Target, an archaeal DNA lyase or possibly one domain of it: MSVDSLRCSEVVDTIKRRLREFERLGKYGKTTFDFRPFLDLKIKATIETELAFCISTANSSALSGLKFQKYLEDLSLNELSVGELERLLRKARVRFASRKAEYIKVAIDKFEIVERALKLDDFGARRELLKLKGLGMKESSHFLRNIGRKNLAIVDRHVLRWLDRRGYNFRLPRDYTKAEDVLRRIAKEKSLTLSELDLMIWFEMTRKISK

Starting binder, a nanobody numbered sequentially rather than by an antibody scheme: EVQLVESGGGLVQPGGSLRLSCAASGRTSSLDTMAWFRQAPGQEREFVAGIILDAPITLYADSVRGRFTNSRDNSKNTLYLQMNSLRAEDTAVYYCAAVDPEEFYSFKDEEEYNYWGQGTLVTVSS

The site is mostly helical. It mixes leucines and Tyr71 with charged target residues such as Lys67, Asp74, Arg87 and Lys91. The nanobody reaches it chiefly through its CDR2 and CDR3 loops, with help from Asp32 in CDR1.

All structures and binding effects here are computed, not measured. Each mutant is built from and compared with the baseline, the best design so far, and every mutation is in the nanobody.

## Positions 56, 106 and 107

What happens on changing proline 56 to leucine, serine 106 to glutamine and phenylalanine 107 to tyrosine? In CDR2, Pro56 grazes target Glu84 and Arg87. In CDR3, Ser106 and the Phe107 backbone hydrogen-bond to target Asp74, while Phe107 packs against target Tyr71 and Asp74.

The mutant scores far below the baseline. It cannot be placed reliably on the target, and no single mutation can be blamed.

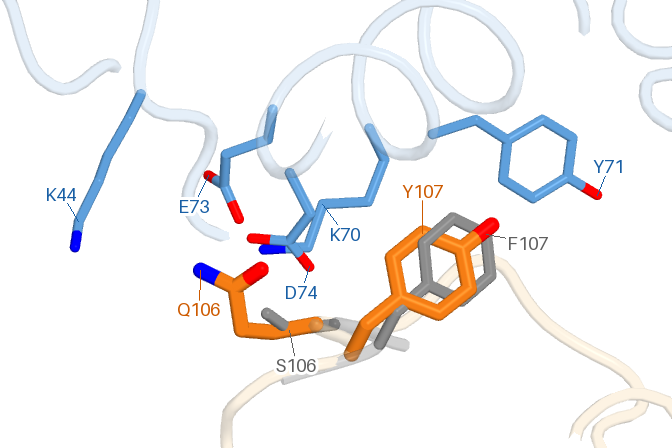
Serine 106 to glutamine and phenylalanine 107 to tyrosine, overlaid on the baseline pose, with old side chains gray, new ones orange and target residues, including Tyr71 and Asp74, blue. Dashes in these pictures mark polar contacts in a single prediction; the discussion ignores those that don't recur across predictions.

## Position 59

What does changing leucine 59 to threonine do? This CDR2 leucine rests against target Leu75.

The mutation is predicted to be very harmful, leaving the pose uncertain. A shorter, more polar side chain may give up hydrophobic contact that this baseline depends on.

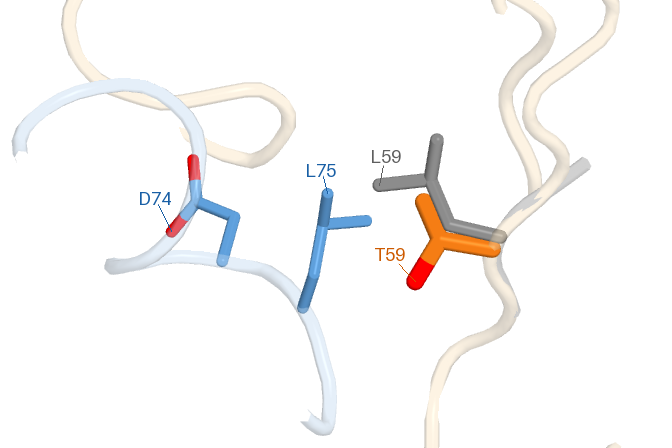
Leucine 59 to threonine, overlaid on the baseline pose beside target Asp74 and Leu75.

## Position 107

How does phenylalanine 107 to methionine fare? The ring lies against target Tyr71 and Asp74.

It falls far below the baseline, with no dependable pose. Methionine is also hydrophobic, but its flexible chain may hold the loop less firmly.

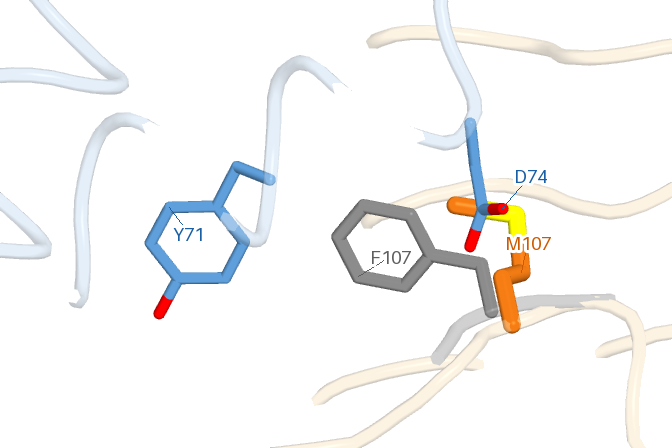
Phenylalanine 107 to methionine, with target Tyr71 and Asp74.

## Positions 57, 104 and 107

What about isoleucine 57 to threonine, phenylalanine 104 to tryptophan and phenylalanine 107 to proline? Ile57 packs against target Leu75, Glu84 and Leu88; Phe104 against target Leu41, Leu63, Leu66 and Lys67; and Phe107 against target Tyr71 and Asp74.

The combination is predicted to be very harmful, and no clear binding mode emerges. Threonine offers less hydrophobic surface, tryptophan needs more room and proline lacks a backbone NH, so any could contribute.

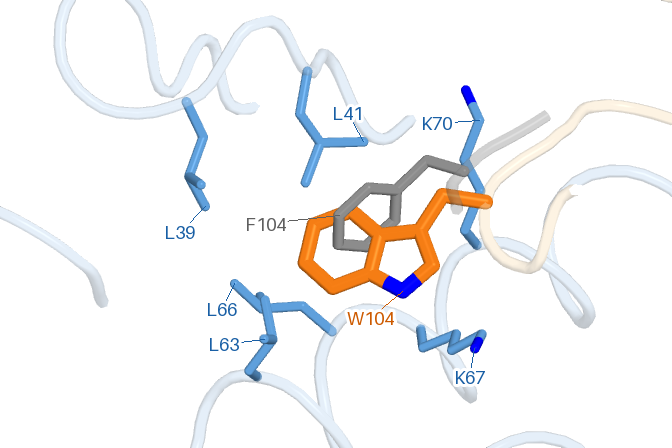
Phenylalanine 104 to tryptophan, overlaid on the baseline pose among target Leu41, Leu63, Leu66 and Lys67.

## Returning to 56, 106 and 107

What follows from proline 56 to lysine, serine 106 to phenylalanine and phenylalanine 107 to lysine? Pro56 brushes target Glu84 and Arg87, while the other two hold target Asp74.

This mutant scores far below the baseline. Its placement is unresolved, though losing the serine hydroxyl or bringing positive charge near target Arg87 might play a part.

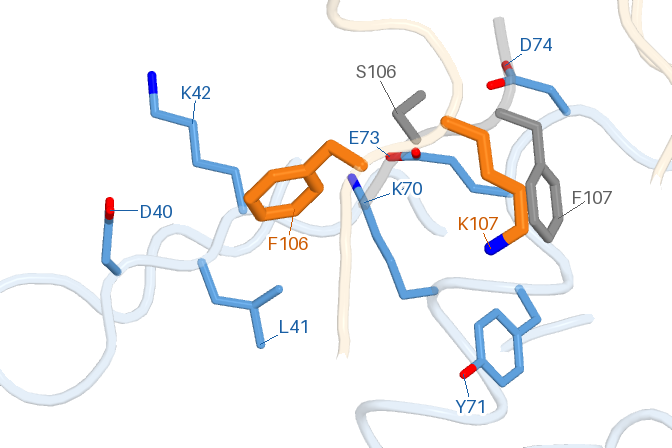
Serine 106 to phenylalanine and phenylalanine 107 to lysine, near target Lys70, Tyr71 and Asp74.

## Positions 56, 104 and 105

How does the nanobody take proline 56 to arginine, phenylalanine 104 to methionine and tyrosine 105 to threonine? Phe104 sits among target Leu41, Leu63 and Leu66. Pro56 lightly touches target Glu84 and Arg87, and Tyr105 skims target Lys70 and Lys91.

The set is predicted to be harmful, and its pose is unreliable. Removing two aromatic rings may cost packing, but Arg56 could matter too.

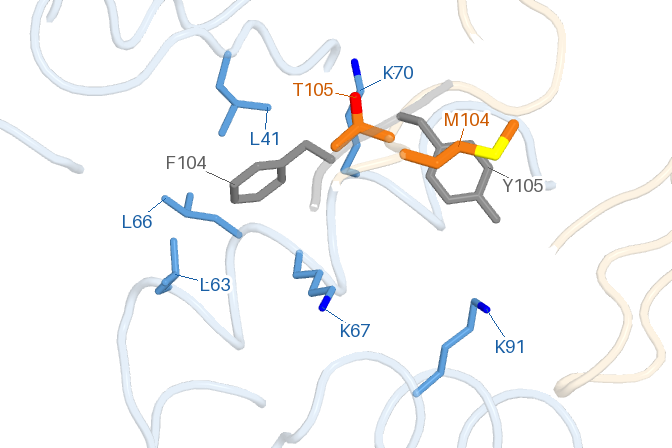
Phenylalanine 104 to methionine and tyrosine 105 to threonine, overlaid on the baseline pose near target Leu63, Leu66, Lys70 and Lys91.

## Returning to 59

What is the effect of leucine 59 to asparagine? The leucine's partner is target Leu75.

The mutant lands far below the baseline, without a settled pose. A polar amide is probably a poor match for that hydrophobic neighbor.

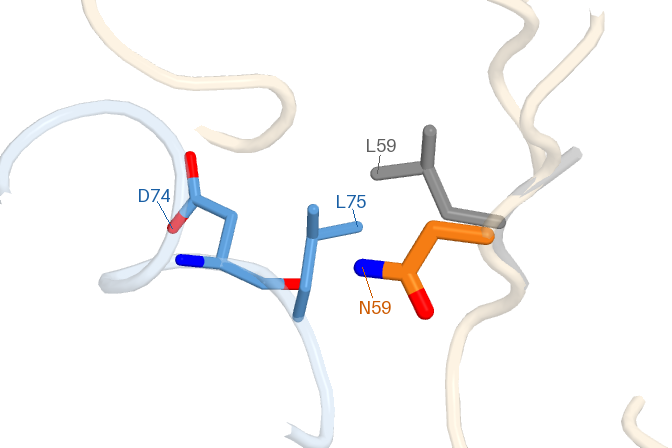
Leucine 59 to asparagine, overlaid on the baseline pose beside target Asp74 and Leu75.

## Positions 56, 59 and 107

What comes of proline 56 to alanine, leucine 59 to lysine and phenylalanine 107 to histidine? Pro56 skirts target Glu84 and Arg87, Leu59 meets target Leu75, and Phe107 meets target Tyr71 and Asp74.

Together they are predicted to be very harmful. No trustworthy pose results, perhaps because two hydrophobic side chains become polar at once.

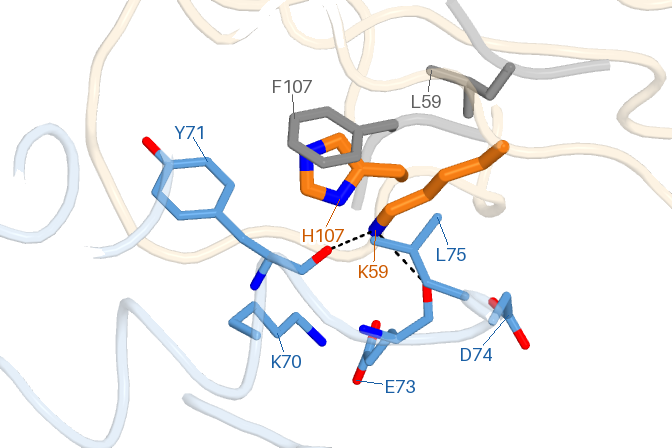
Leucine 59 to lysine and phenylalanine 107 to histidine, with target Tyr71, Asp74 and Leu75.

## Positions 56, 103 and 109

What happens with proline 56 to aspartate, glutamate 103 to methionine and aspartate 109 to asparagine? Pro56 grazes target Glu84 and Arg87. In CDR3, Glu103 packs against target Lys67, and Asp109 has no lasting contact.

The mutant scores above the baseline and replaces it. Asp56 just reaches target Arg87, Met103 keeps the packing on target Lys67, and Asn109 stays clear. Nanobody Tyr105 gains a hydrogen bond to target Lys91. Methionine may suit the lysine's hydrocarbon stem, and aspartate the arginine's charge, but their effects cannot be separated.

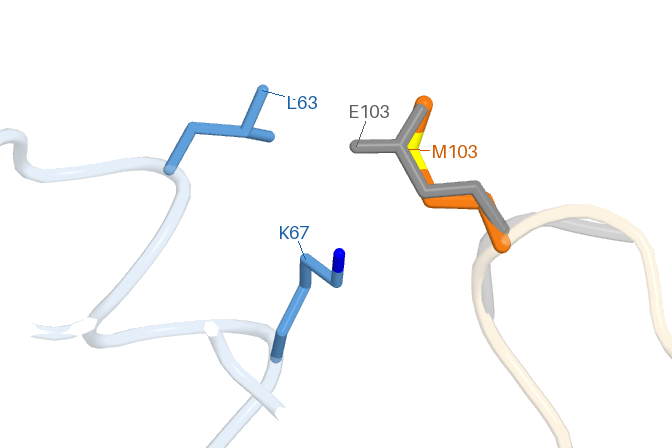
Glutamate 103 to methionine, with target Leu63 and Lys67.

## Positions 55, 59 and 102

How about alanine 55 to isoleucine, leucine 59 to threonine and glutamate 102 to lysine? In CDR2, the Ala55 backbone hydrogen-bonds to target Arg87, and Leu59 contacts target Leu75. Glu102, in CDR3, has no steady partner.

These mutations are predicted to be very helpful, and all enter the baseline. Ile55 keeps the backbone bond and adds packing against target Arg87, Leu88 and Lys91. Thr59 still meets target Leu75, and Lys102 brushes target Lys67. Nanobody Asp32 and Ile52 now engage target Tyr71, though Tyr105 loses its bond to target Lys91.

The added packing at 55 is a plausible but unisolated cause. Thr59, very harmful alone in the earlier prediction, is accommodated here, so its effect seems to depend on the surrounding sequence.

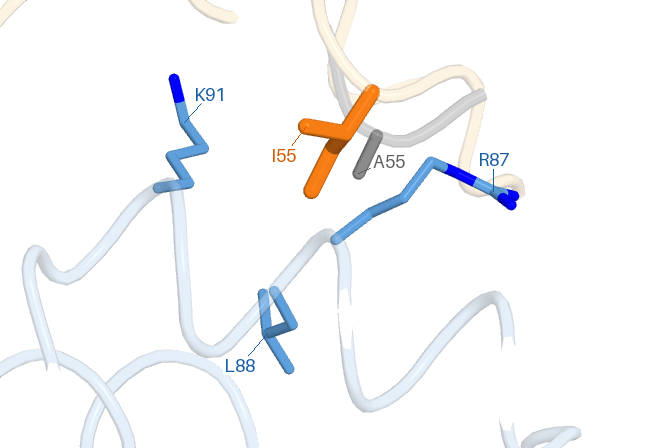
Alanine 55 to isoleucine, with target Arg87, Leu88 and Lys91.

## Position 102

What does lysine 102 to tyrosine do? The lysine makes only glancing contact with target Lys67.

It scores far below the baseline. Tyr102 finds no steady partner, and target Tyr71 loses its hydrogen bond to nanobody Asp32 and its packing with Phe107. The effect may be indirect, through the shape of CDR3.

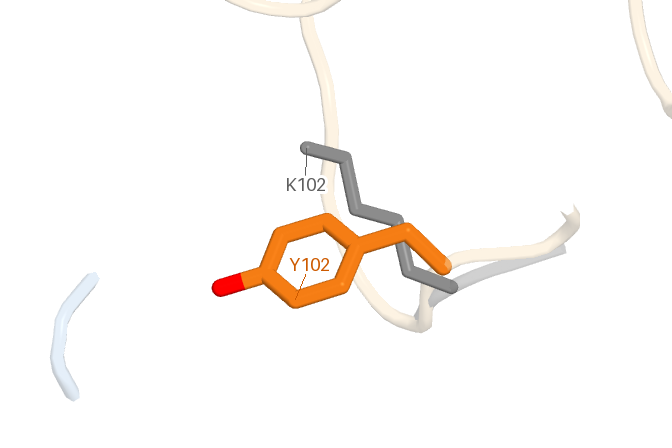
Lysine 102 to tyrosine, with no target residue near enough to draw.

## Position 55

How does isoleucine 55 to leucine compare? Ile55 packs against target Arg87, Leu88 and Lys91, and its backbone bonds to that arginine.

The swap is predicted to be harmful. Leu55 keeps those contacts, and nanobody Thr59 gains a hydrogen bond to the target Asp74 backbone. However, nanobody Asp32 loses its bond to target Tyr71, Asp54 its packing on target Lys91, and Lys108 its backbone bond to target Asp74. Moving the side chain's branch point may shift how the nanobody sits.

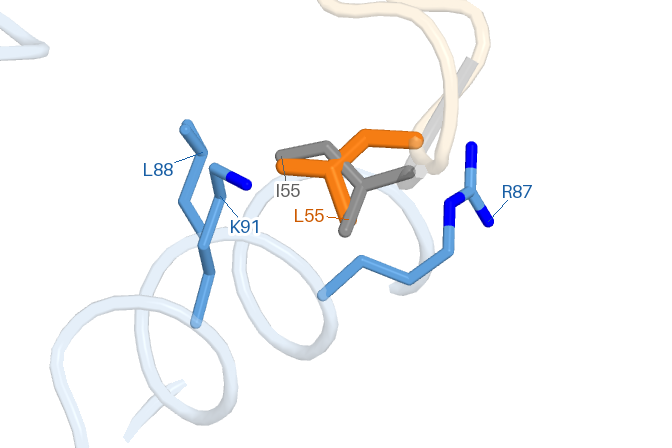
Isoleucine 55 to leucine, with target Arg87, Leu88 and Lys91.

## Returning to 107

What results from phenylalanine 107 to isoleucine? The ring now contacts target Tyr71, Asp74 and Leu75, and its backbone bonds to the aspartate.

The mutant scores above the baseline and takes its place. Ile107 keeps the bond and packing with target Asp74 but gives up the other contacts, while nanobody Thr59 gains a hydrogen bond to the target Asp74 backbone. A compact, branched side chain may let the loops settle more closely. Methionine was tried in a different baseline, so the two are not directly comparable.

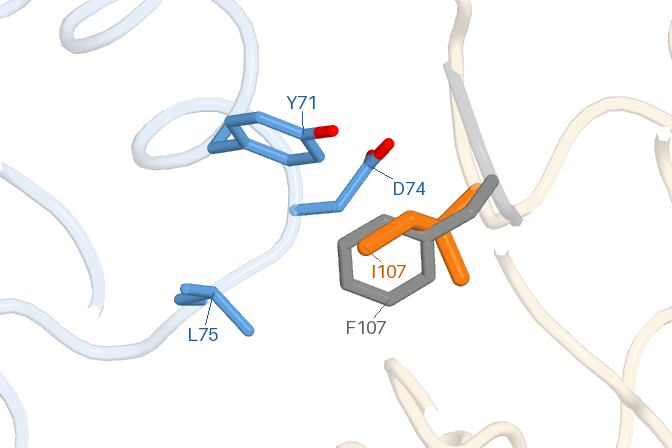
Phenylalanine 107 to isoleucine, with target Tyr71, Asp74 and Leu75.

## Positions 56, 59 and 105

What about aspartate 56 to threonine, threonine 59 to asparagine and tyrosine 105 to glutamate? Asp56 grazes target Arg87, Thr59 touches target Leu75 and bonds to the target Asp74 backbone, and Tyr105 packs against target Tyr71.

The trio is predicted to be very harmful, with no convincing pose. Asn59 also fared badly alone, but the lost ring at 105 or charge at 56 could contribute.

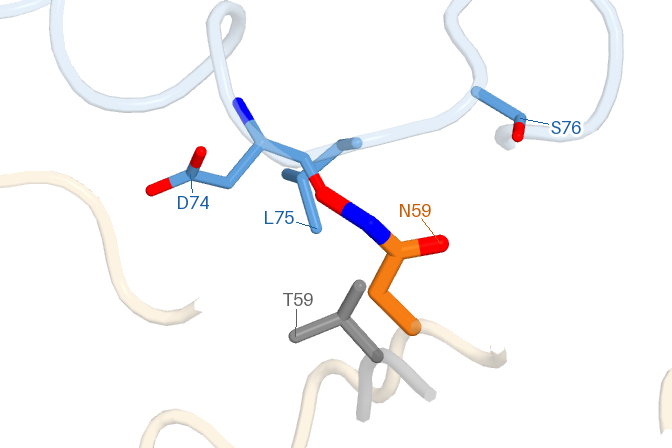
Threonine 59 to asparagine, with target Asp74, Leu75 and Ser76.

## Positions 55, 57 and 106

What follows from isoleucine 55 to leucine, isoleucine 57 to methionine and serine 106 to histidine? Ile55 lies against target Arg87, Leu88 and Lys91, and Ile57 against target Leu75 and Glu84. Ser106 now hydrogen-bonds to target Lys70.

This mutant scores far below the baseline and cannot be positioned with confidence. Leu55 was unfavorable alone, and the other mutations may compound the loss.

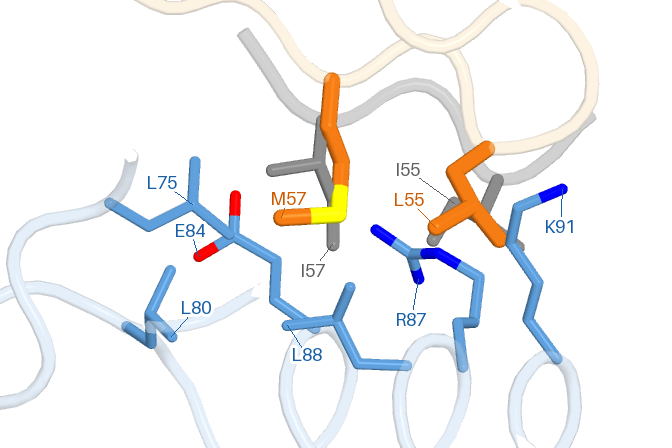
Isoleucine 55 to leucine and isoleucine 57 to methionine, with target Leu75, Glu84, Arg87, Leu88 and Lys91.

## The overall best design

The best design carries Ile55, Asp56, Thr59, Lys102, Met103, Ile107 and Asn109. It scores far above the start, with a confidently predicted interface.

Its sequence: EVQLVESGGGLVQPGGSLRLSCAASGRTSSLDTMAWFRQAPGQEREFVAGIILDIDITTYADSVRGRFTNSRDNSKNTLYLQMNSLRAEDTAVYYCAAVDPKMFYSIKNEEEYNYWGQGTLVTVSS

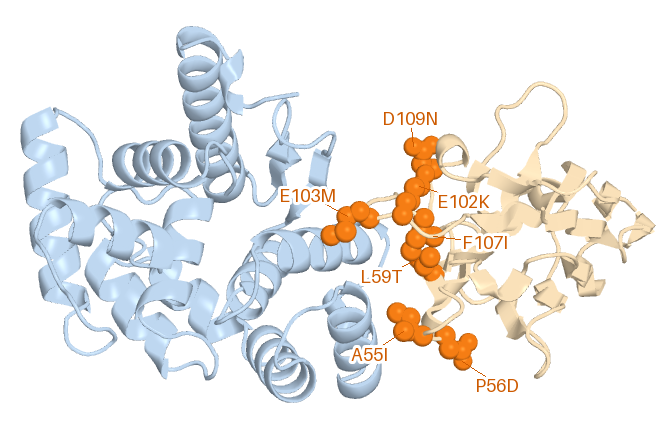
The final complex, with the target pale blue, the nanobody pale orange and side chains that differ from the start as orange spheres.

## What this target wants

The predictions favor hydrophobic side chains against the target's leucines and the stems of its charged residues. In CDR2, Ile55 covers target Arg87, Leu88 and Lys91, while Ile57 meets target Leu75. In CDR3, Met103 lies against target Leu63 and Lys67, Phe104 nestles among target Leu41, Leu63 and Leu66, and Tyr105 packs on target Tyr71. Compact Ile107 is preferred to phenylalanine in the later baseline.

Polar contacts frame this packing. Nanobody Asp32 and Asp54 form salt bridges with target Lys91, as framework Arg65 does with target Glu79. Small hydroxyl side chains supply hydrogen bonds, Ser106 to target Lys70 and Thr59 to the target Asp74 backbone. The backbones of nanobody residues 55, 102, 103 and 107 add further bonds.

The predictions argue against leucine at 55, tyrosine at 102 and, in the starting sequence, methionine at 107 and asparagine or threonine alone at 59. Replacing Ile57, Phe104, Tyr105 or Ser106 also looks risky, though these were changed only alongside other positions.